# Tuning a minibinder against Streptococcus suis SSU05_1260

The binder covers a mostly helical surface of the UPF0342 protein SSU05_1260 from Streptococcus suis. One region offers nonpolar side chains mixed with glutamines and an asparagine, on helices joined by a loop. Another, near the C-terminus, offers phenylalanine and leucines beside charged residues.

Target sequence: MSTNIYDIANELERAIRNLPEYKAVEAVKVSVEGNSEAKEILESYISFQKEIQSKLQAGEIPTEADQKKMLDFNKKVQGNPLLTEYFSKQQQLGTYVADLERIIFKPLNELL

Starting binder, 64 residues: QSIRRFFVRRRKRSVQRKAFDAFDAYVQTKDGGERRARLREELRLLAREAKALDEEEKALERDD

Here is the predicted structure of the unmutated complex.
């Protein structure tokens, strides 16, 4: 047992923390948290996103009011350079992490 | 069953993300276009799938 799977997992955690993509999200998150306007918009958007995802999971279609709110949020985000950067960096990191997830869970998927 | 439940949950998250993206795209598409109609139908199908996966996940959480 020269290789410990938990030691490998801890090494992966450290490697993720050292990714340029991770550091970019970390930096812009600090900037958003230090800007009350950006922070309030982001918190409201996350809450709205959760509401819509809950409706979709229940098989419900978002209402016209939901559509109007989504348009309003899209405008607020587009008008805020800090939030535009935040979502861009989140997407870049998300793409990288999705690739890692696919690799890690391939053995479990093959047992199905 | 625990492996099957894991992948049902994972697929549910994927369908949820796709559904939200379809909603966002639908909202941004000009009214009355064929693309808007396709996105509306895609959203309906994704919502039905998300509901079905949620029900399947709950069924798998119950033991035999």
């Amino acid at each position: 047992m020269s290789t410990n799977i938990y030691d490998i997992a801890n090494e992966l955690e450290r490697a993720i923390r050292n990714l340029p993509e991770y550091k970019a999200v970390e930096a812009v998150k600090v900037s958003v948290e230090g800007n009350s306007e950006a922070k309030e918009i982001l918190e409201s958007y996350i809450s709205f996103q959760k509401e819509i995802q809950s409706k979709l999971q229940a098989g419900e279609i978002p209402t016209e009011a939901d559509q109007k709110k989504m348009l309003d949020f899209n405008k607020k985000v587009q008008g805020n350079p800090l939030l535009t950067e935040y979502f861009s960096k989140q997407q870049q990191l998300g793409t990288y992490v999705a690739d890692l997830e696919r690799i890690i869970f391939k053995p479990l998927n093959e047992l199905l | 069953q625990s492996i099957r439940r894991f992948f049902v949950r994972r697929r549910k998250r994927s369908v949820q993300r796709k559904a939200f993206d379809a909603f966002d795209a639908y909202v941004q598409t000009k009214d009355g276009g064929e693309r808007r109609a396709r996105l509306r139908e895609e959203l309906r199908l994704l919502a039905r799938e998300a509901k079905a996966l949620d029900e399947e996940e709950k069924a798998l959480e119950r033991d035999d």

All structures and binding effects described here are computed predictions, not measurements. Each step alters the incumbent, the best design so far, and changed residues always belong to the binder.

## Step 1: D24N

D24, on binder helix 1, rests against target M70 and hydrogen-bonds to target N74. In this model, D24N appears to leave binding no better or worse, and the starting design stays. Asparagine keeps both interactions, suggesting that the negative charge is dispensable.

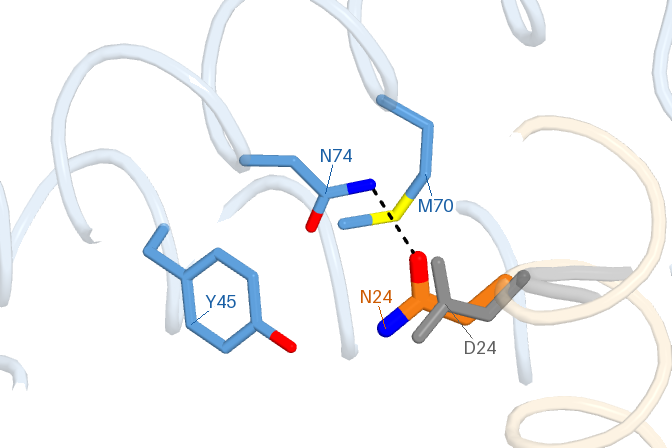
D24N, with the old side chain in gray, the new one in orange and target Y45, M70 and N74 in blue. Dashes in these pictures mark polar contacts in a single prediction; some don't hold up in repeat predictions, and the text doesn't count them.

## Step 2: D54H

D54, on helix 2, touches and hydrogen-bonds to target Q57. Once D54H is introduced, the design is predicted to bind slightly more tightly and becomes the incumbent. Histidine lies against Q57 without that bond, while binder K12 gains a hydrogen bond to Q57 and binder K51 loses its backbone bond to it. The small gain may come from this rearrangement.

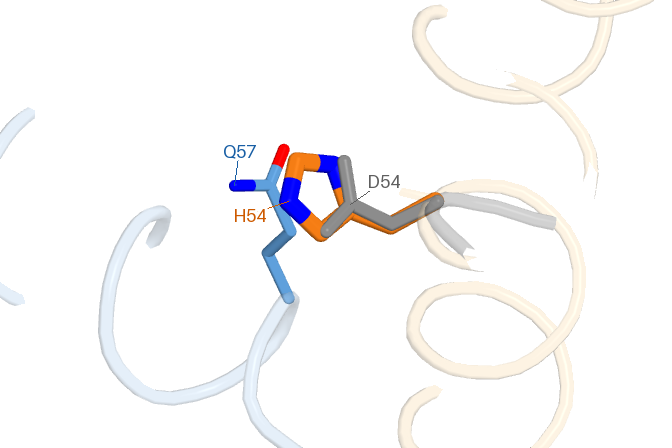
D54H beside target Q57.

## Step 3: K12T and A50T

K12, on helix 1, hydrogen-bonds to target Q57, and A50, on helix 2, only grazes target L56 and Q57. The pair is predicted to be on par with the incumbent and is not kept. T12 loses steady contact, while T50 settles against L56 and Q57, so the effects may cancel.

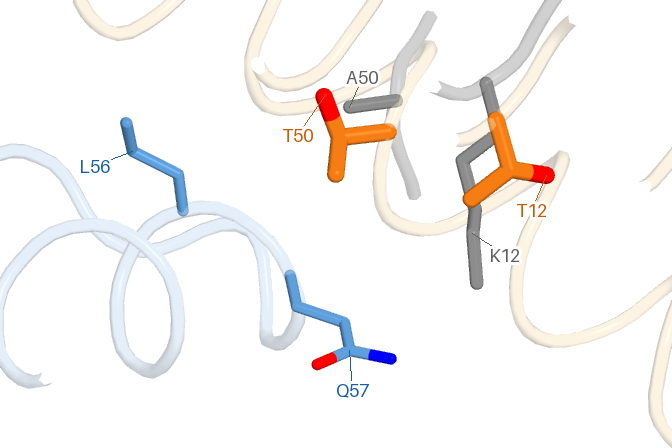
A50T and K12T with target L56 and Q57.

## Step 4: V27F

V27, on helix 1, nestles among target Q67, M70 and L71. The computed consequence of V27F for complex formation is a large loss, so valine stays. Phenylalanine retains only Q67, and binder F20, F23 and D24 each lose an interaction. The ring is probably too bulky here and disturbs the seating of the helix.

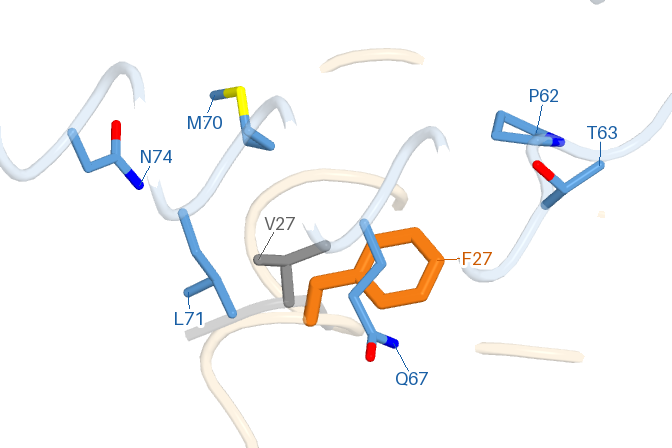
V27F amid target residues including Q67, M70 and L71.

## Step 5: D24M

D24 still contacts target M70 and hydrogen-bonds to target N74. In this model, D24M appears to weaken binding, and it is dropped. Methionine keeps the M70 contact but loses the bond, which suggests that nonpolar contact cannot replace a polar partner for N74.

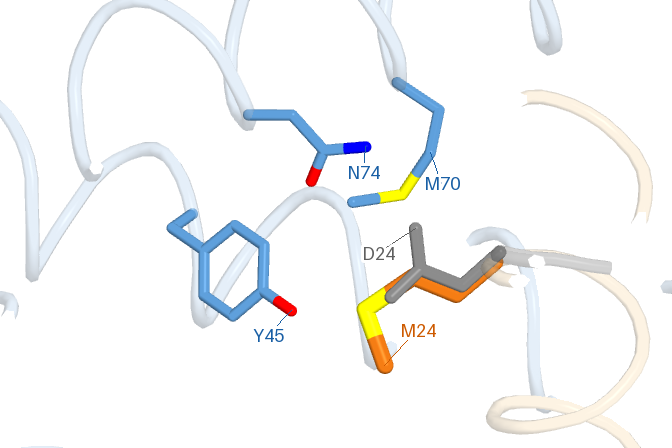
D24M near target Y45, M70 and N74.

## Step 6: F20Y and K51S

F20, on helix 1, sits against target Y45, Q49, I52 and M70, while K51, on helix 2, lies along target A58 and G59. With both changes, predicted binding is neither tighter nor weaker, and the incumbent stands. Y20 preserves most of the ring's contacts and hydrogen-bonds to Y45, whereas S51 hardly reaches the target. A similar ring seems tolerated, although the changes could offset each other.

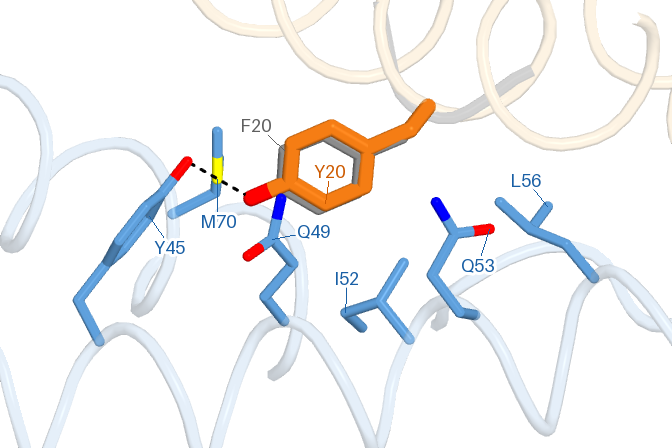
F20Y among target Y45, Q49, I52, Q53, L56 and M70.

## Step 7: Q16L, D24N and Y26H

On helix 1, Q16 hydrogen-bonds to target Q57, D24 engages target M70 and N74, and Y26 brushes target Q67. The combination is predicted to bind better than the incumbent, and all three changes are carried forward.

L16 spreads across target Q53, L56 and Q57, while N24 and H26 behave like their predecessors. Leucine plausibly helps by covering L56 and the carbon portions of the glutamines, but this step does not isolate its contribution.

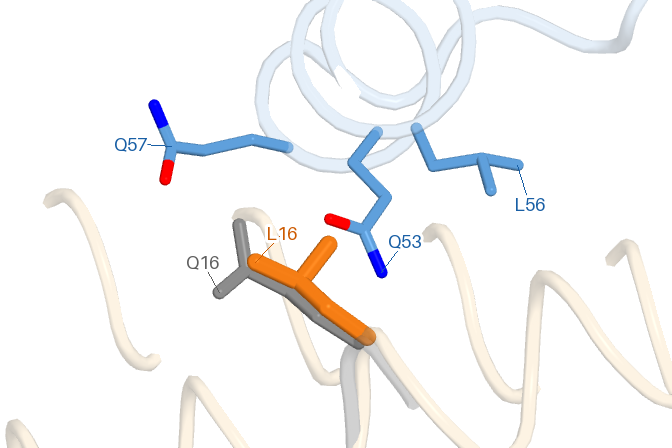
Q16L with target Q53, L56 and Q57.

## Step 8: R4A, F6I and R44E

R4 and F6, early in helix 1, touch target L112 and F105 respectively, and R44, on helix 2, touches target I61. The modelled effect on complex formation is negligible, and none of the changes is kept. A4 and I6 make only faint contact, while E44 still meets I61. That contact probably uses the side chain's carbon stem, which either charge can supply.

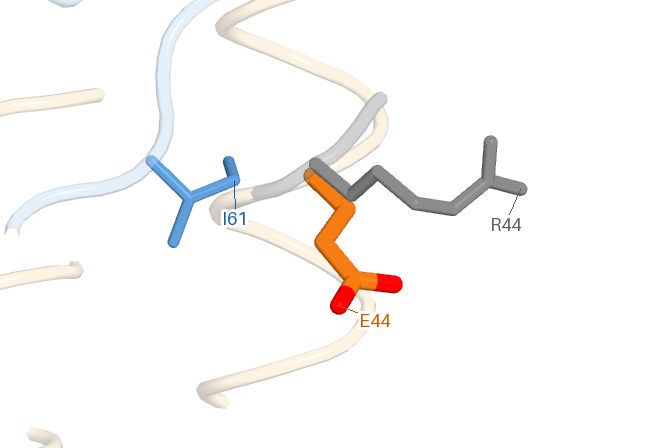
R44E next to target I61.

## Step 9: R17N

R17, on helix 1, skims target Q53. In this model, R17N appears to leave binding unchanged, so arginine remains. Asparagine gains a hydrogen bond to Q53, but binder A19 and L43 lose contact with target L56 and P62 respectively. The new bond may do little more than replace bonds to water.

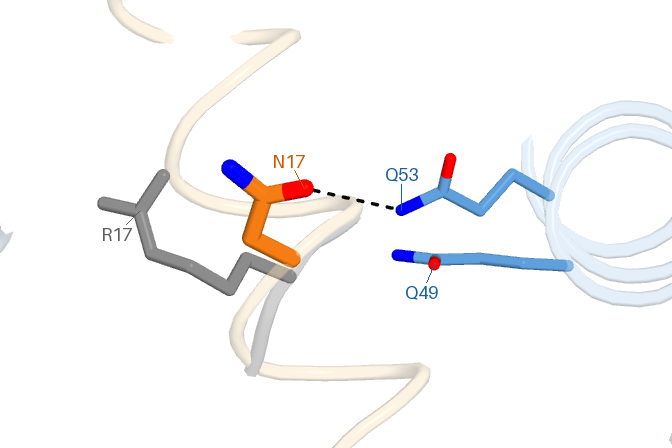
R17N with target Q49 and Q53.

## Step 10: F20S, F23I and H26Q

Binder F20 contacts target Y45, Q49, I52 and M70. One turn along, binder F23 lies among target F48, I52, P62, D66, Q67 and M70, and binder H26 grazes Q67. Once these changes are introduced, the design becomes a far weaker predicted binder and is discarded.

S20 scarcely reaches Q49, I23 retains only P62, and Q26 stays peripheral. Removing both rings probably empties the core of the interface, though the cost cannot be divided among the changes.

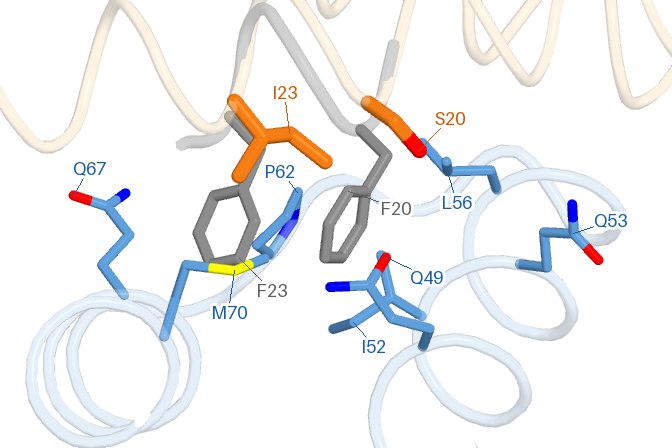
F23I and F20S with target residues including Q49, I52, P62, Q67 and M70.

## Step 11: I3V, F6I and R17N

On helix 1, I3 touches target L112, F6 touches target F105, and R17 skims target Q53. This variant is expected to match the incumbent and is not adopted. V3 contacts target L108 and L112, I6 keeps F105, and N17 bonds to Q53. The target's C-terminal patch seems to accept smaller nonpolar partners.

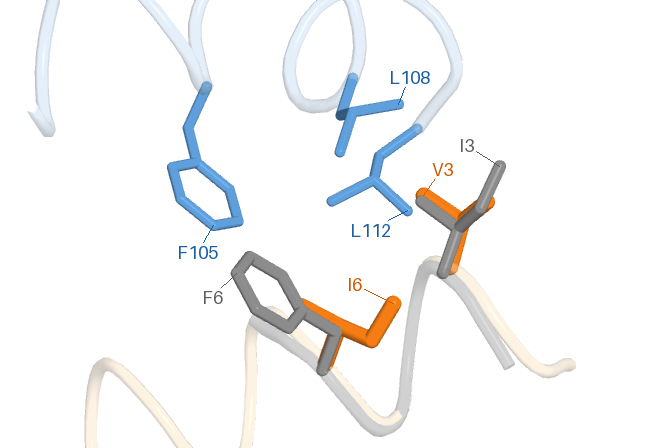
I3V and F6I with target F105, L108 and L112.

## Step 12: L46D

L46, on helix 2, has no lasting contact with the target. L46D makes no appreciable difference to computed complex formation, and leucine stays. Aspartate does not engage the target either, which likely explains the indifference.

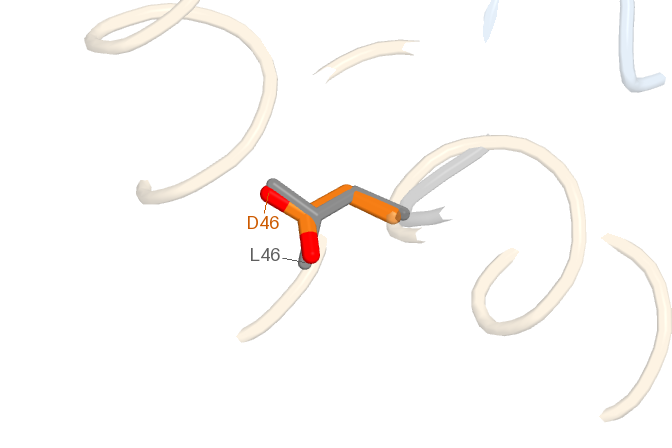
L46D, with no target residue close enough to be drawn.

## Step 13: F20S, N24S and L43Q

Binder F20 meets target Y45, Q49, I52 and M70, and binder N24 engages target M70 and N74. L43, on binder helix 2, leans on target L56, I61 and P62. In this model, the three changes appear to worsen binding, and they are dropped.

Both serines nearly lose touch with the target, and Q43 keeps only I61. Lost nonpolar contact and the missing N74 bond could each contribute.

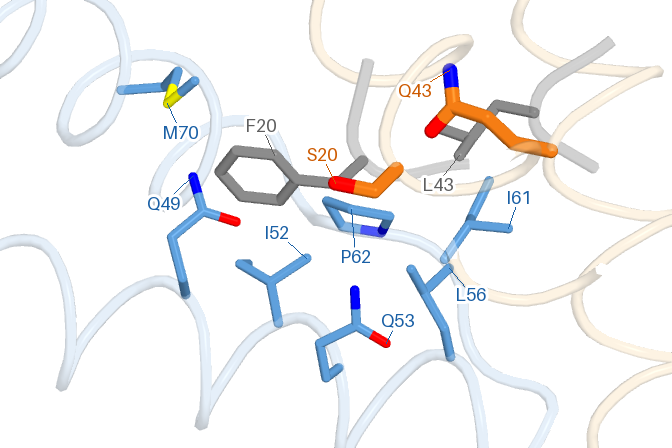
F20S and L43Q with target residues including Q49, I52, L56, I61 and P62.

## Step 14: A19G and Q28N

On helix 1, A19 rests on target L56, and Q28 lightly brushes target N74 and Q78. With both changes introduced, the design becomes a slightly tighter predicted binder and takes over as incumbent. G19 largely gives up L56, while N28 hydrogen-bonds to N74. The shorter amide may sit better there, but neither change is tested alone.

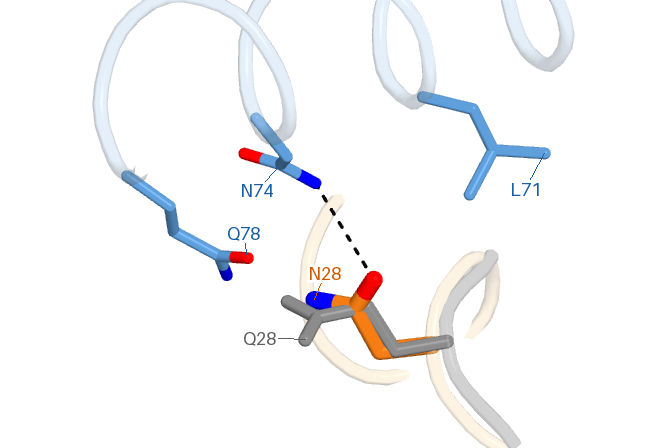
Q28N near target L71, N74 and Q78.

## Step 15: R17N, V27A and R44E

Binder R17 grazes target Q53, V27 contacts target Q67, M70 and L71, and R44 touches target I61. The trio is predicted to be level with the incumbent, which stays. N17 bonds to Q53, and A27 and E44 keep their predecessors' partners, so a smaller side chain seems acceptable at position 27. Binder N28 loses its bond to target N74, suggesting that this bond is not essential.

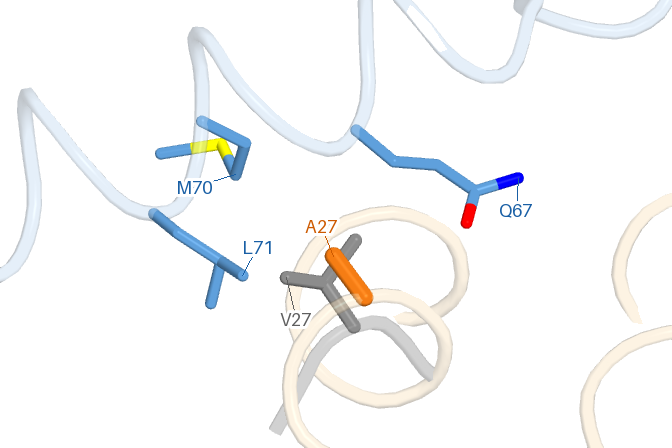
V27A with target Q67, M70 and L71.

## Step 16: F6I, H26Y and N28T

Binder F6 lies against target F105, H26 brushes target Q67, and N28 hydrogen-bonds to target N74. The predicted consequence for complex formation is no real difference, so the changes are not kept. I6 holds on to F105, Y26 remains marginal, and T28 loses the bond. These positions probably lie at tolerant edges of the interface.

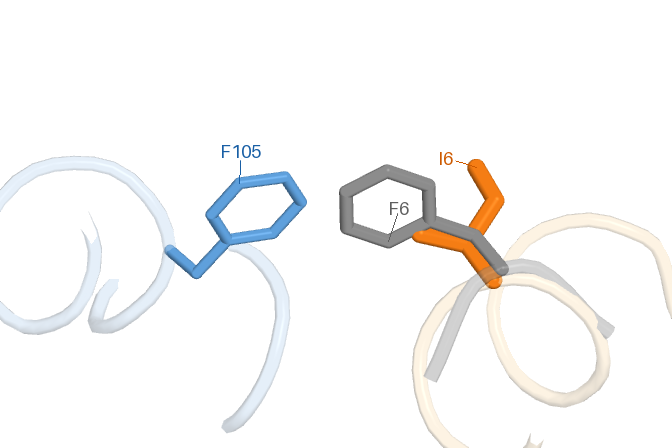
F6I beside target F105.

## The resulting design

The best design comes from step 14 and carries Q16L, A19G, D24N, Y26H, Q28N and D54H. It is predicted to bind far better than the start, and its interface is modelled with confidence.

Final sequence: QSIRRFFVRRRKRSVLRKGFDAFNAHVNTKDGGERRARLREELRLLAREAKALHEEEKALERDD

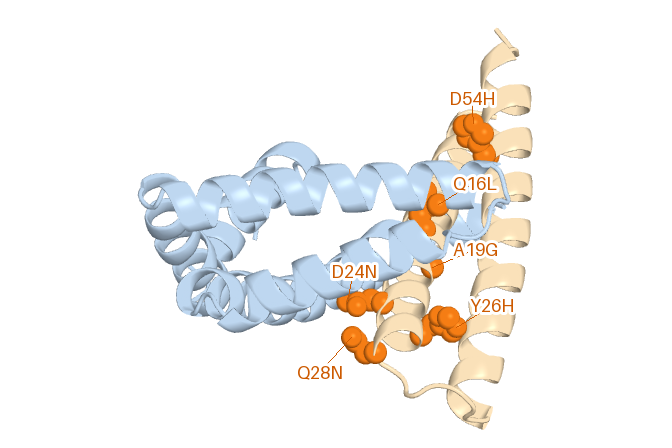
The whole final complex, with the target in pale blue, the binder in pale orange and side chains that differ from the start as orange spheres.

## What this target wants from a binder

The predictions favor aromatic rings at binder positions 20 and 23, filling the surface around target I52 and M70, with tyrosine apparently acceptable at 20. Beside them, they favor a small nonpolar residue at 27 and aspartate or asparagine at 24 to hydrogen-bond to target N74.

Around target L56, Q57 and the adjoining loop, the favored design has leucines at binder positions 16 and 43, though neither is tested alone, and histidine at 54 gives a slight predicted gain. Nonpolar residues at binder positions 3, 6 and 7 cover the patch around target F105 and L112. Positions 3 and 6 tolerate smaller side chains, while 7 is never varied.

The predictions argue against a bulky ring at 27, methionine at 24, and combinations that strip out the central aromatic rings. They also give little reason to chase a peripheral hydrogen bond, such as the one from position 17, for its own sake.